Side-chain replacements in a minibinder against a deoxynucleotide monophosphate kinase

The starting design was a 78-residue minibinder that lay against its target mainly through its fifth, sixth and seventh strands. The target was a deoxynucleotide monophosphate kinase from Alphaproteobacteria, or possibly one domain of it. All structures and binding outcomes described here came from computation, and none was measured.

Target sequence: MAFRLVFLGMLGSGKSHVAREAARLTGGVVLPFAKDVYRLTEAVLGRRVDKKIPSDRALLKTIGTDWGREGRADVDPALQSKLATLWSERHGYADIWVDSFVRYAEAEPAHIFNDDTRFPNELCRTVGLGFLPFYVGVSETTRAQRLALRGEAVAPDAYSHPSEIMNTTLSTIALDQNLAPIVWNDTAPAPKRDWIVGQETFFAWLSNGDAEALAAFAKQSPPQVLCDWARSEPWKL

Starting binder sequence: SELKFVKDLGNFKIYYEEETKEIVIKDKDGKEQRFILLQVLKLPNQVIMIVKIEKDGKEVPAQATVKQNGDKVSIKVL

The two are predicted to dock like this:
Amino acid sequence: MAFRLVFLGMLGSGKSHVAREAARLTGGVVLPFAKDVYRLTEAVLGRRVDKKIPSDRALLKTIGTDWGREGRADVDPALQSKLATLWSERHGYADIWVDSFVRYAEAEPAHIFNDDTRFPNELCRTVGLGFLPFYVGVSETTRAQRLALRGEAVAPDAYSHPSEIMNTTLSTIALDQNLAPIVWNDTAPAPKRDWIVGQETFFAWLSNGDAEALAAFAKQSPPQVLCDWARSEPWKL
Amino acid sequence: SELKFVKDLGNFKIYYEEETKEIVIKDKDGKEQRFILLQVLKLPNQVIMIVKIEKDGKEVPAQATVKQNGDKVSIKVL
Repeated sequence: MAFRLVFLGMLGSGKSHVAREAARLTGGVVLPFAKDVYRLTEAVLGRRVDKKIPSDRALLKTIGTDWGREGRADVDPALQSKLATLWSERHGYADIWVDSFVRYAEAEPAHIFNDDTRFPNELCRTVGLGFLPFYVGVSETTRAQRLALRGEAVAPDAYSHPSEIMNTTLSTIALDQNLAPIVWNDTAPAPKRDWIVGQETFFAWLSNGDAEALAAFAKQSPPQVLCDWARSEPWKL
Repeated sequence: SELKFVKDLGNFKIYYEEETKEIVIKDKDGKEQRFILLQVLKLPNQVIMIVKIEKDGKEVPAQATVKQNGDKVSIKVL
């Protein structure tokens, strides 16, 4: 039985590290929702995306959001013509990259790990595919240190960014309410909760292929409850 | 400006003022605490907020929590 896991958490929690390590230990893959956004962007550029280049980041947003999810009329006509040669499916709808993710996930026999779930529609679709969500836990001190090392000053307004609001809101309750199982990604001691597992034990389950232990732990926090929570958008006034 | 009702937690009532982007927390005596709101989570028995506060001359993010029938607004700098 192949693992299907989605990792949730704040910027600086180490989601990407946990997902890459899971893939390394199991021979699986990291499958992002953004896979086709990158593929299309790199085809337009004729090279790999470099996120240090502002125009590369802007092109990712234009293709992923303006063209892909929103179908905005003001997207550059030359770019639209190029994308039409590269993408034969429908575009301009909210679930475009969710649908592309589903096609990849259904075709993939290996273990799949996702680290870029940011919106309720993404979370609930992965749960519908049988993915088990895990919140990646970290102490505030360690998170701040990790962000500082990457040169990312934590501006207060980052907490209100639409792509971060679901994970940030979850972070305010994750350690106190059993809404999602937690893998503790820190050397600092974990809070003692039945739904928190240390990273060593978690990675041992993956290395040993112990899908039953992992699933039994994860089912203490039923995935549909987390989906219903996210769809209710409790962060809206 | 108009206050939008958010939740009644017994000892505190919580409102939001769109023009200032402030959460407004009123106690039973009508005394107000106001914070620039960054994020809110409404739960059945509490409201959890991420707000801006001033500390040492700088704006910093903080978590503000008000519990059902609680007697204080708990503040934790993030």

On the fifth strand, binder Q39 hydrogen-bonded to target T169 and the backbone of Y159, while binder L41 rested on target T169, I173 and P234. Binder K4, Y16 and V40 gathered around the target's last residue, L237. Binder I48, I50 and Q63 covered target T172, and binder K52 formed a salt bridge with target D157. Each step was compared with the reference, meaning the best design up to that point.

Step 1. The replacements were Q to K at position 39 and Q to L at position 63. Besides its hydrogen bonds, Q39 had contacted target I165, and Q63 had leaned on target T172. The result was a large predicted loss, and the reference stayed. The variant could not be placed reliably on the target. Losing two amides that can both donate and accept hydrogen bonds may have mattered, but neither replacement could be blamed alone.

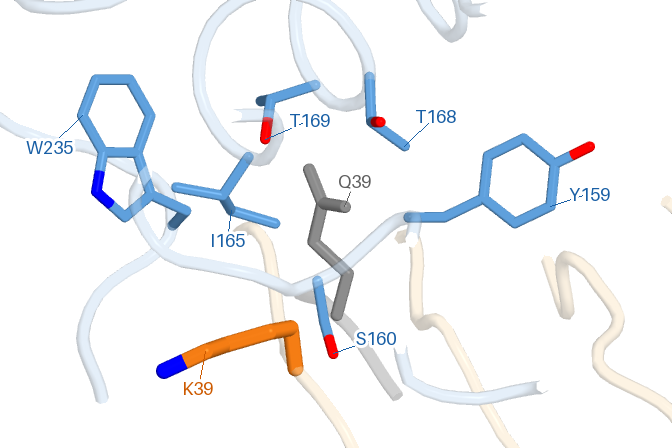
Q to K at binder position 39, with the old side chain in gray, the new one in orange, and target residues including Y159, I165 and T169 in blue. These views use one predicted model apiece and draw its polar contacts as dashes; the description keeps to bonds found in a majority of the models.

Step 2. Q to Y at position 39 was tried alone, removing the same links to target Y159 and T169. The calculation strongly disfavored it, and it was dropped. Again there was no trustworthy bound structure. One possibility was that the ring could not be accommodated with the neighboring binder side chains as they then stood.

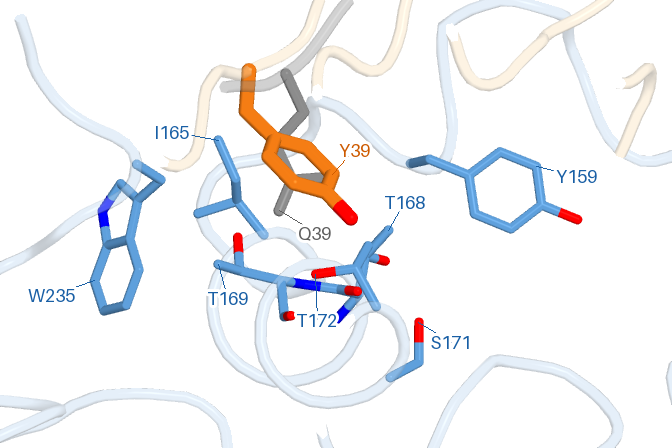
Q to Y at binder position 39, near target Y159, I165, T168, T169 and T172.

Step 3. L to M at position 43 was paired with I to R at position 50. L43 had only grazed target I173 and Q177, whereas I50 had lain against target Y159 and T172. Predicted binding was improved, and this variant became the reference. M43 settled on I173, while R50 only brushed Y159. Binder V40 and L41 picked up target W235 and T172, respectively, as binder K52 and P61 lost their contacts around target P156 to Y159. Flexible methionine may have reached the nonpolar I173 more easily, though the credit belonged to the pair.

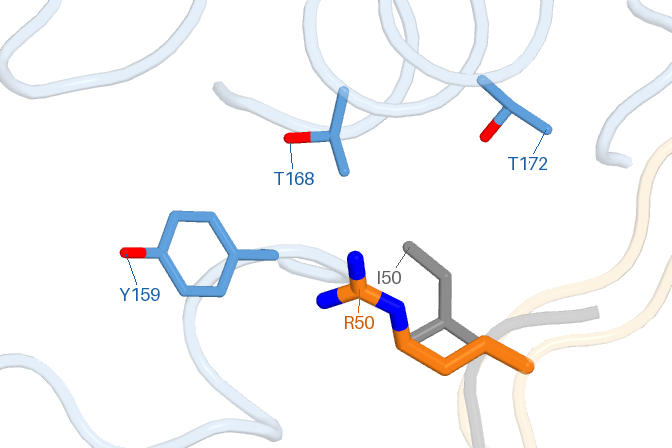
I to R at binder position 50, beside target Y159, T168 and T172.

Step 4. Q to D at position 63 altered a residue that by now scarcely met target T172. Predicted binding was essentially unchanged, so Q63 was retained. D63 was just as marginal a contact, although binder Q39 gained a hydrogen bond to T172. The position seemed peripheral enough to tolerate a shorter, negatively charged side chain.

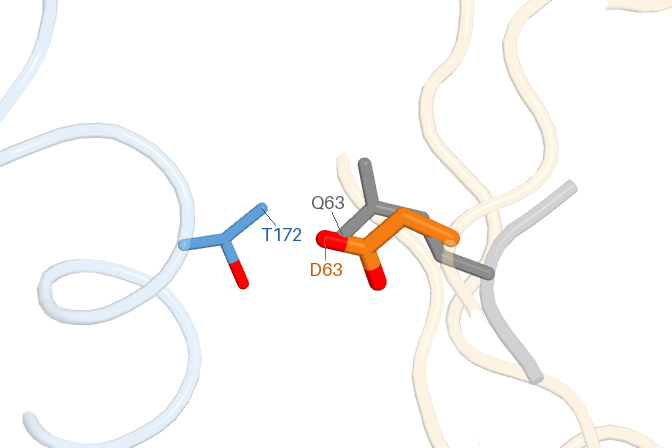
Q to D at binder position 63, shown with target T172.

Step 5. P to I at position 61 changed a seventh-strand residue that no longer had a consistent target contact. This gave a predicted gain and was carried forward. I61 lay against target P156, and binder Q39 engaged target Y159 and hydrogen-bonded to T168. Isoleucine suits strands and restores the backbone NH that proline lacks, so a more regular strand may have helped along with the nonpolar contact.

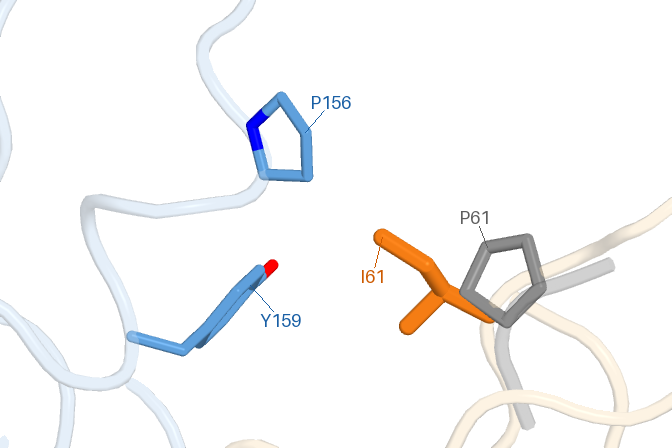
P to I at binder position 61, near target P156 and Y159.

Step 6. Q to Y at position 39 was tried on the current reference, where Q39 hydrogen-bonded to target T168, T169, T172 and the backbone of Y159. The variant ranked better and became the reference. Y39 spread over target I165, T168 and T169 and hydrogen-bonded to T172. Binder K42 gained contact with target P234, while binder L41 left T169 and R50 lost its interactions with Y159 and T172. A broad ring plausibly suited the nonpolar surface offered by isoleucine and threonine methyl groups. Since the same replacement had been strongly disfavored in step 2, its value evidently depended on the intervening changes at positions 43, 50 and 61.

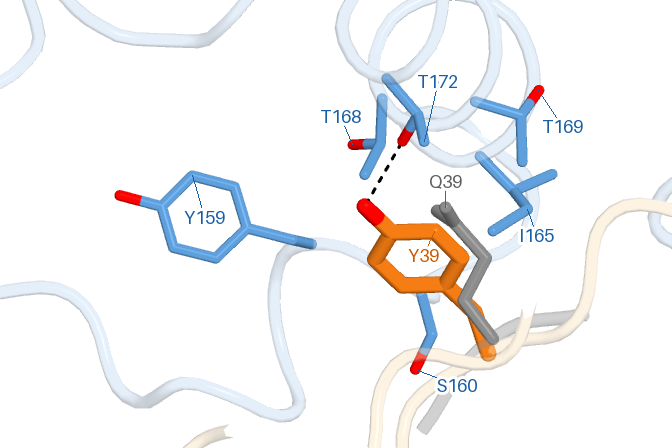
Q to Y at binder position 39, among target I165, T168, T169 and T172.

Step 7. E to K at position 18 reversed the charge of a loop residue with no stable contact on the target. The calculation showed no clear preference, and E18 stayed. K18 also remained clear of the target, which probably explained why its charge mattered so little.

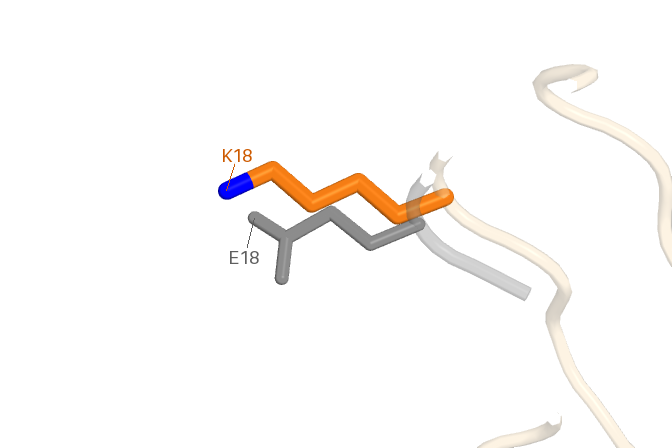
E to K at binder position 18, with no target residue near enough to draw.

Step 8. S to M at position 1 came with V to I at position 40. S1 had been away from the interface, and V40 had sat against target W235 and L237. The pair was predicted to diminish binding and was set aside. M1 found no lasting partner, and I40 touched the same residues as valine. The contacts did not explain the loss, although the extra carbon at position 40 may have fitted less comfortably.

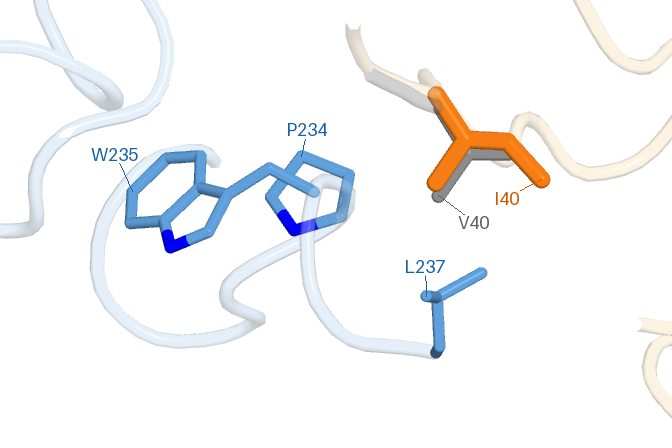
V to I at binder position 40, beside target P234, W235 and L237.

Step 9. Y to H at position 39 was combined with Q to D at position 63. Y39 had covered target I165, T168 and T169 and hydrogen-bonded to T172, which Q63 only skimmed. Predicted binding was sharply reduced, and the reference stood. H39 kept T168 and the hydrogen bond but lost I165 and T169, while D63 remained marginal. Because D63 had been neutral on an earlier reference, the smaller, more polar ring was the likelier cause.

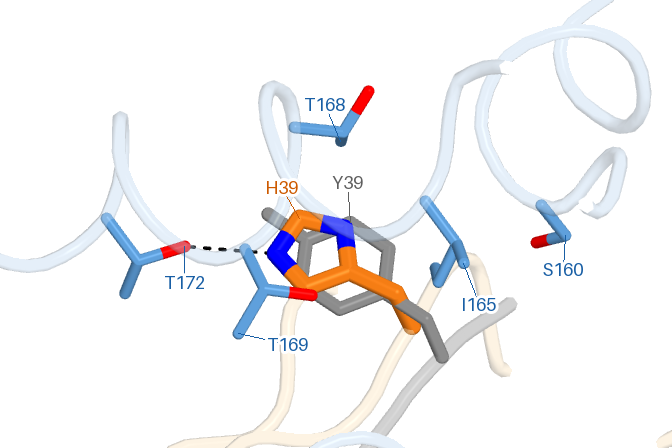
Y to H at binder position 39, with target I165, T168, T169 and T172.

Step 10. The replacements were L to F at position 41 and I to L at position 48. L41 had nestled among target T172, I173, W229 and P234, and I48 had contacted T172. This variant ranked far worse and was discarded. Its position on the target was too uncertain to assign contacts. Phenylalanine may have overfilled an enclosed site, but the altered branching at position 48 could also have contributed.

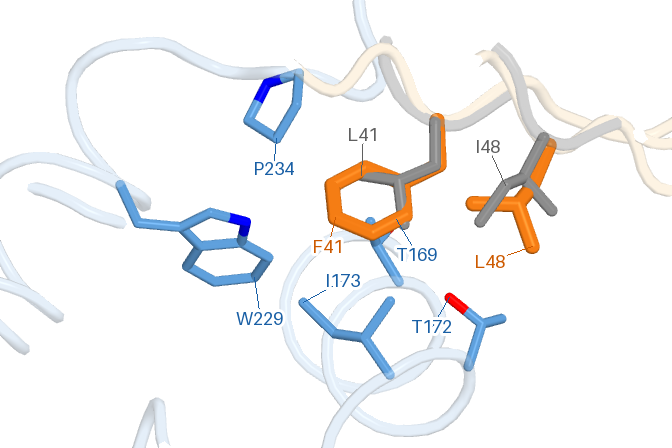
L to F at binder position 41 and I to L at position 48, near target T172, I173, W229 and P234.

Step 11. V to F at position 40 enlarged the side chain lying against target W235 and L237. A predicted loss followed, so valine stayed. F40 kept both partners and added target K236, but binder L37 lost target L237 and binder L41 lost T172. The ring apparently gained its own contact at its neighbors' expense, suggesting that this site preferred a compact residue.

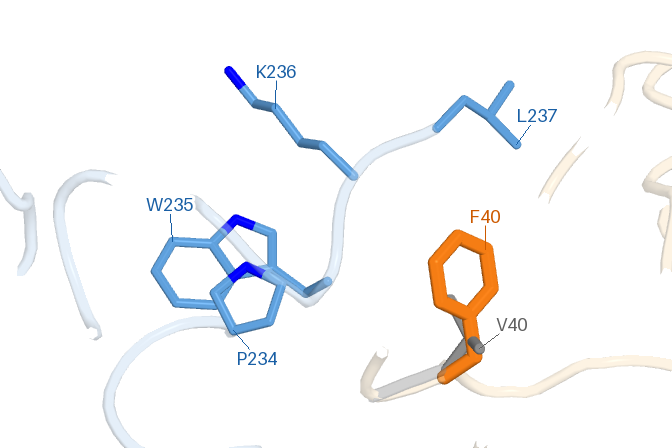
V to F at binder position 40, alongside target P234, W235, K236 and L237.

Step 12. V to Y at position 6 accompanied R to T at position 50. V6 had been at the fringe of target L237, and R50 at the fringe of T172. The pair was heavily disfavored by the calculation and was not kept. No dependable binding arrangement emerged. Tyrosine might have crowded the target's terminus, or threonine might have been too short, and this step could not separate the two.

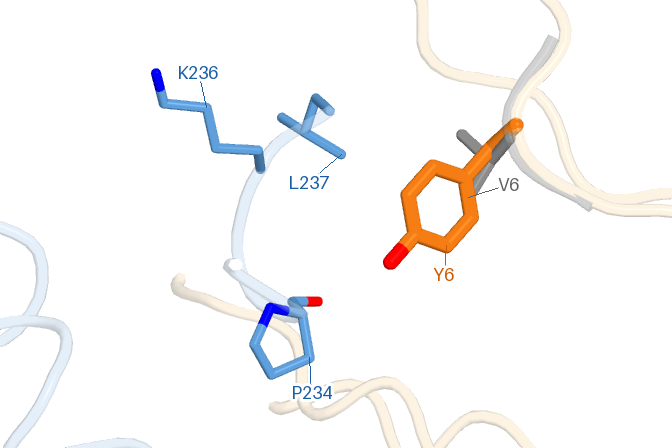
V to Y at binder position 6, with the variant overlaid on the earlier design's pose near target P234, K236 and L237.

Step 13. L to N at position 41 was made together with Q to E at position 68. L41 had contacted target T172, I173, W229 and P234, while Q68 lay in a loop off the interface. The pair was predicted to boost binding and became the reference. N41 rested on target T169 and hydrogen-bonded to T172 and W229, whereas E68 stayed out of contact. Binder M43 now met W229 and binder I48 met I173. Binder Y39 left T169 and exchanged its hydrogen bond to T172 for packing. Asparagine was the likelier contributor, though it was not tested alone: it is close to leucine in shape but can pair with a threonine hydroxyl and a tryptophan ring NH.

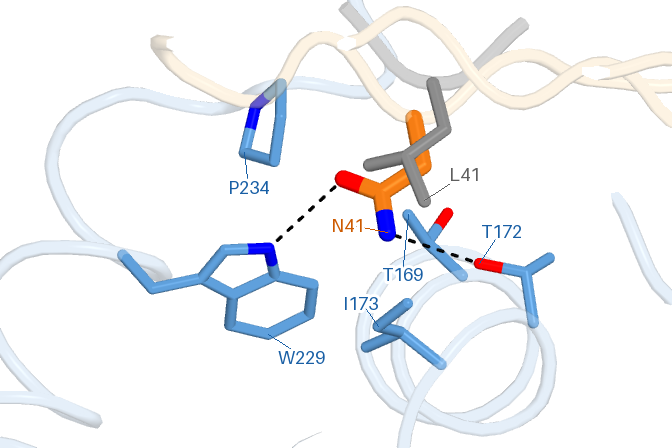
L to N at binder position 41, surrounded by target T169, T172, I173, W229 and P234.

Step 14. V to F at position 40 was paired with K to V at position 42. V40 had contacted target W235 and L237. K42 had lain on target P234, shared a backbone-to-backbone hydrogen bond with it, and bonded to the backbone of K236. Predicted binding was reduced, and neither replacement was kept. F40 again added K236, while V42 preserved only the backbone bond to P234. Binder N41 and I48 gained target P234 and T172, respectively, but binder K4 and L37 let go of L237. Crowding by the ring and the loss of lysine's reach may both have counted.

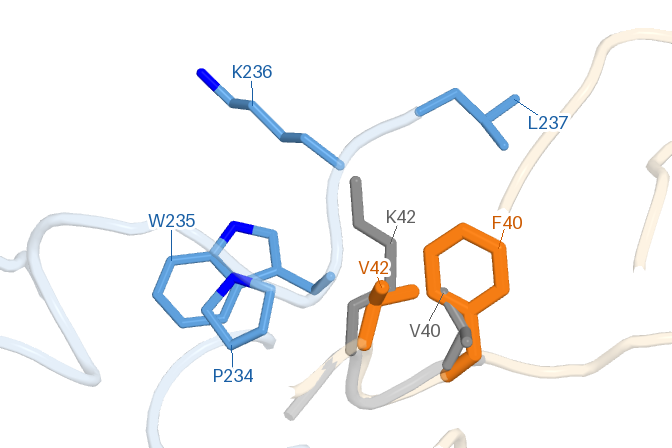
V to F at binder position 40 and K to V at position 42, along target P234, W235, K236 and L237.

Step 15. R to T at position 50 was tried alone, at a point when R50 lay against target T172. It ranked worse, leaving the reference in place. T50 hardly reached T172, and binder Q63 lost its hydrogen bond to that residue's backbone. The longer arginine probably covered this spot better and may have helped position Q63.

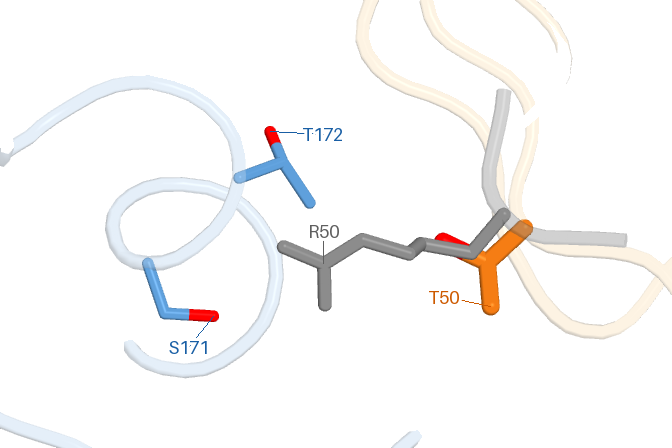
R to T at binder position 50, next to target S171 and T172.

The best design was the one from step 13, which ranked far better than the start and had a confidently predicted interface. It carried Y39, N41, M43, R50, I61 and E68 in place of the original residues.

Final binder sequence: SELKFVKDLGNFKIYYEEETKEIVIKDKDGKEQRFILLYVNKMPNQVIMRVKIEKDGKEVIAQATVKENGDKVSIKVL

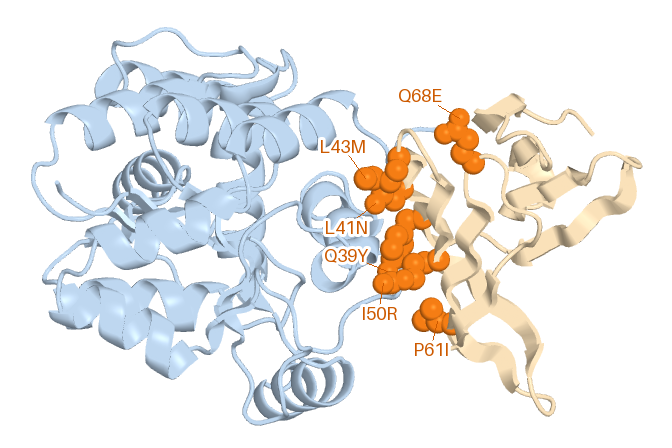
The final complex, with the target in pale blue, the binder in pale orange, and side chains that differ from the start as orange spheres.

For this target, the predictions favored a binder whose fifth strand bridged the helical surface from I165 to I173 and the tail from P234 to L237. Along that strand they favored a broad aromatic ring at position 39, a compact valine at 40, a small hydrogen-bonding amide at 41, a long lysine at 42 and a flexible nonpolar residue at 43. Tyrosine at 39 was favored only after the changes at 43, 50 and 61, including the strand-friendly isoleucine at 61. In support, binder K4, Y16 and L37 held target L237, binder I48 covered target I173, and the long R50 joined Q63 at target T172.

The predictions argued against added bulk at position 40 and a short threonine at 50. Less certainly, because they were tried only in pairs, they also argued against lysine or histidine at 39, phenylalanine at 41, valine at 42 and tyrosine at 6.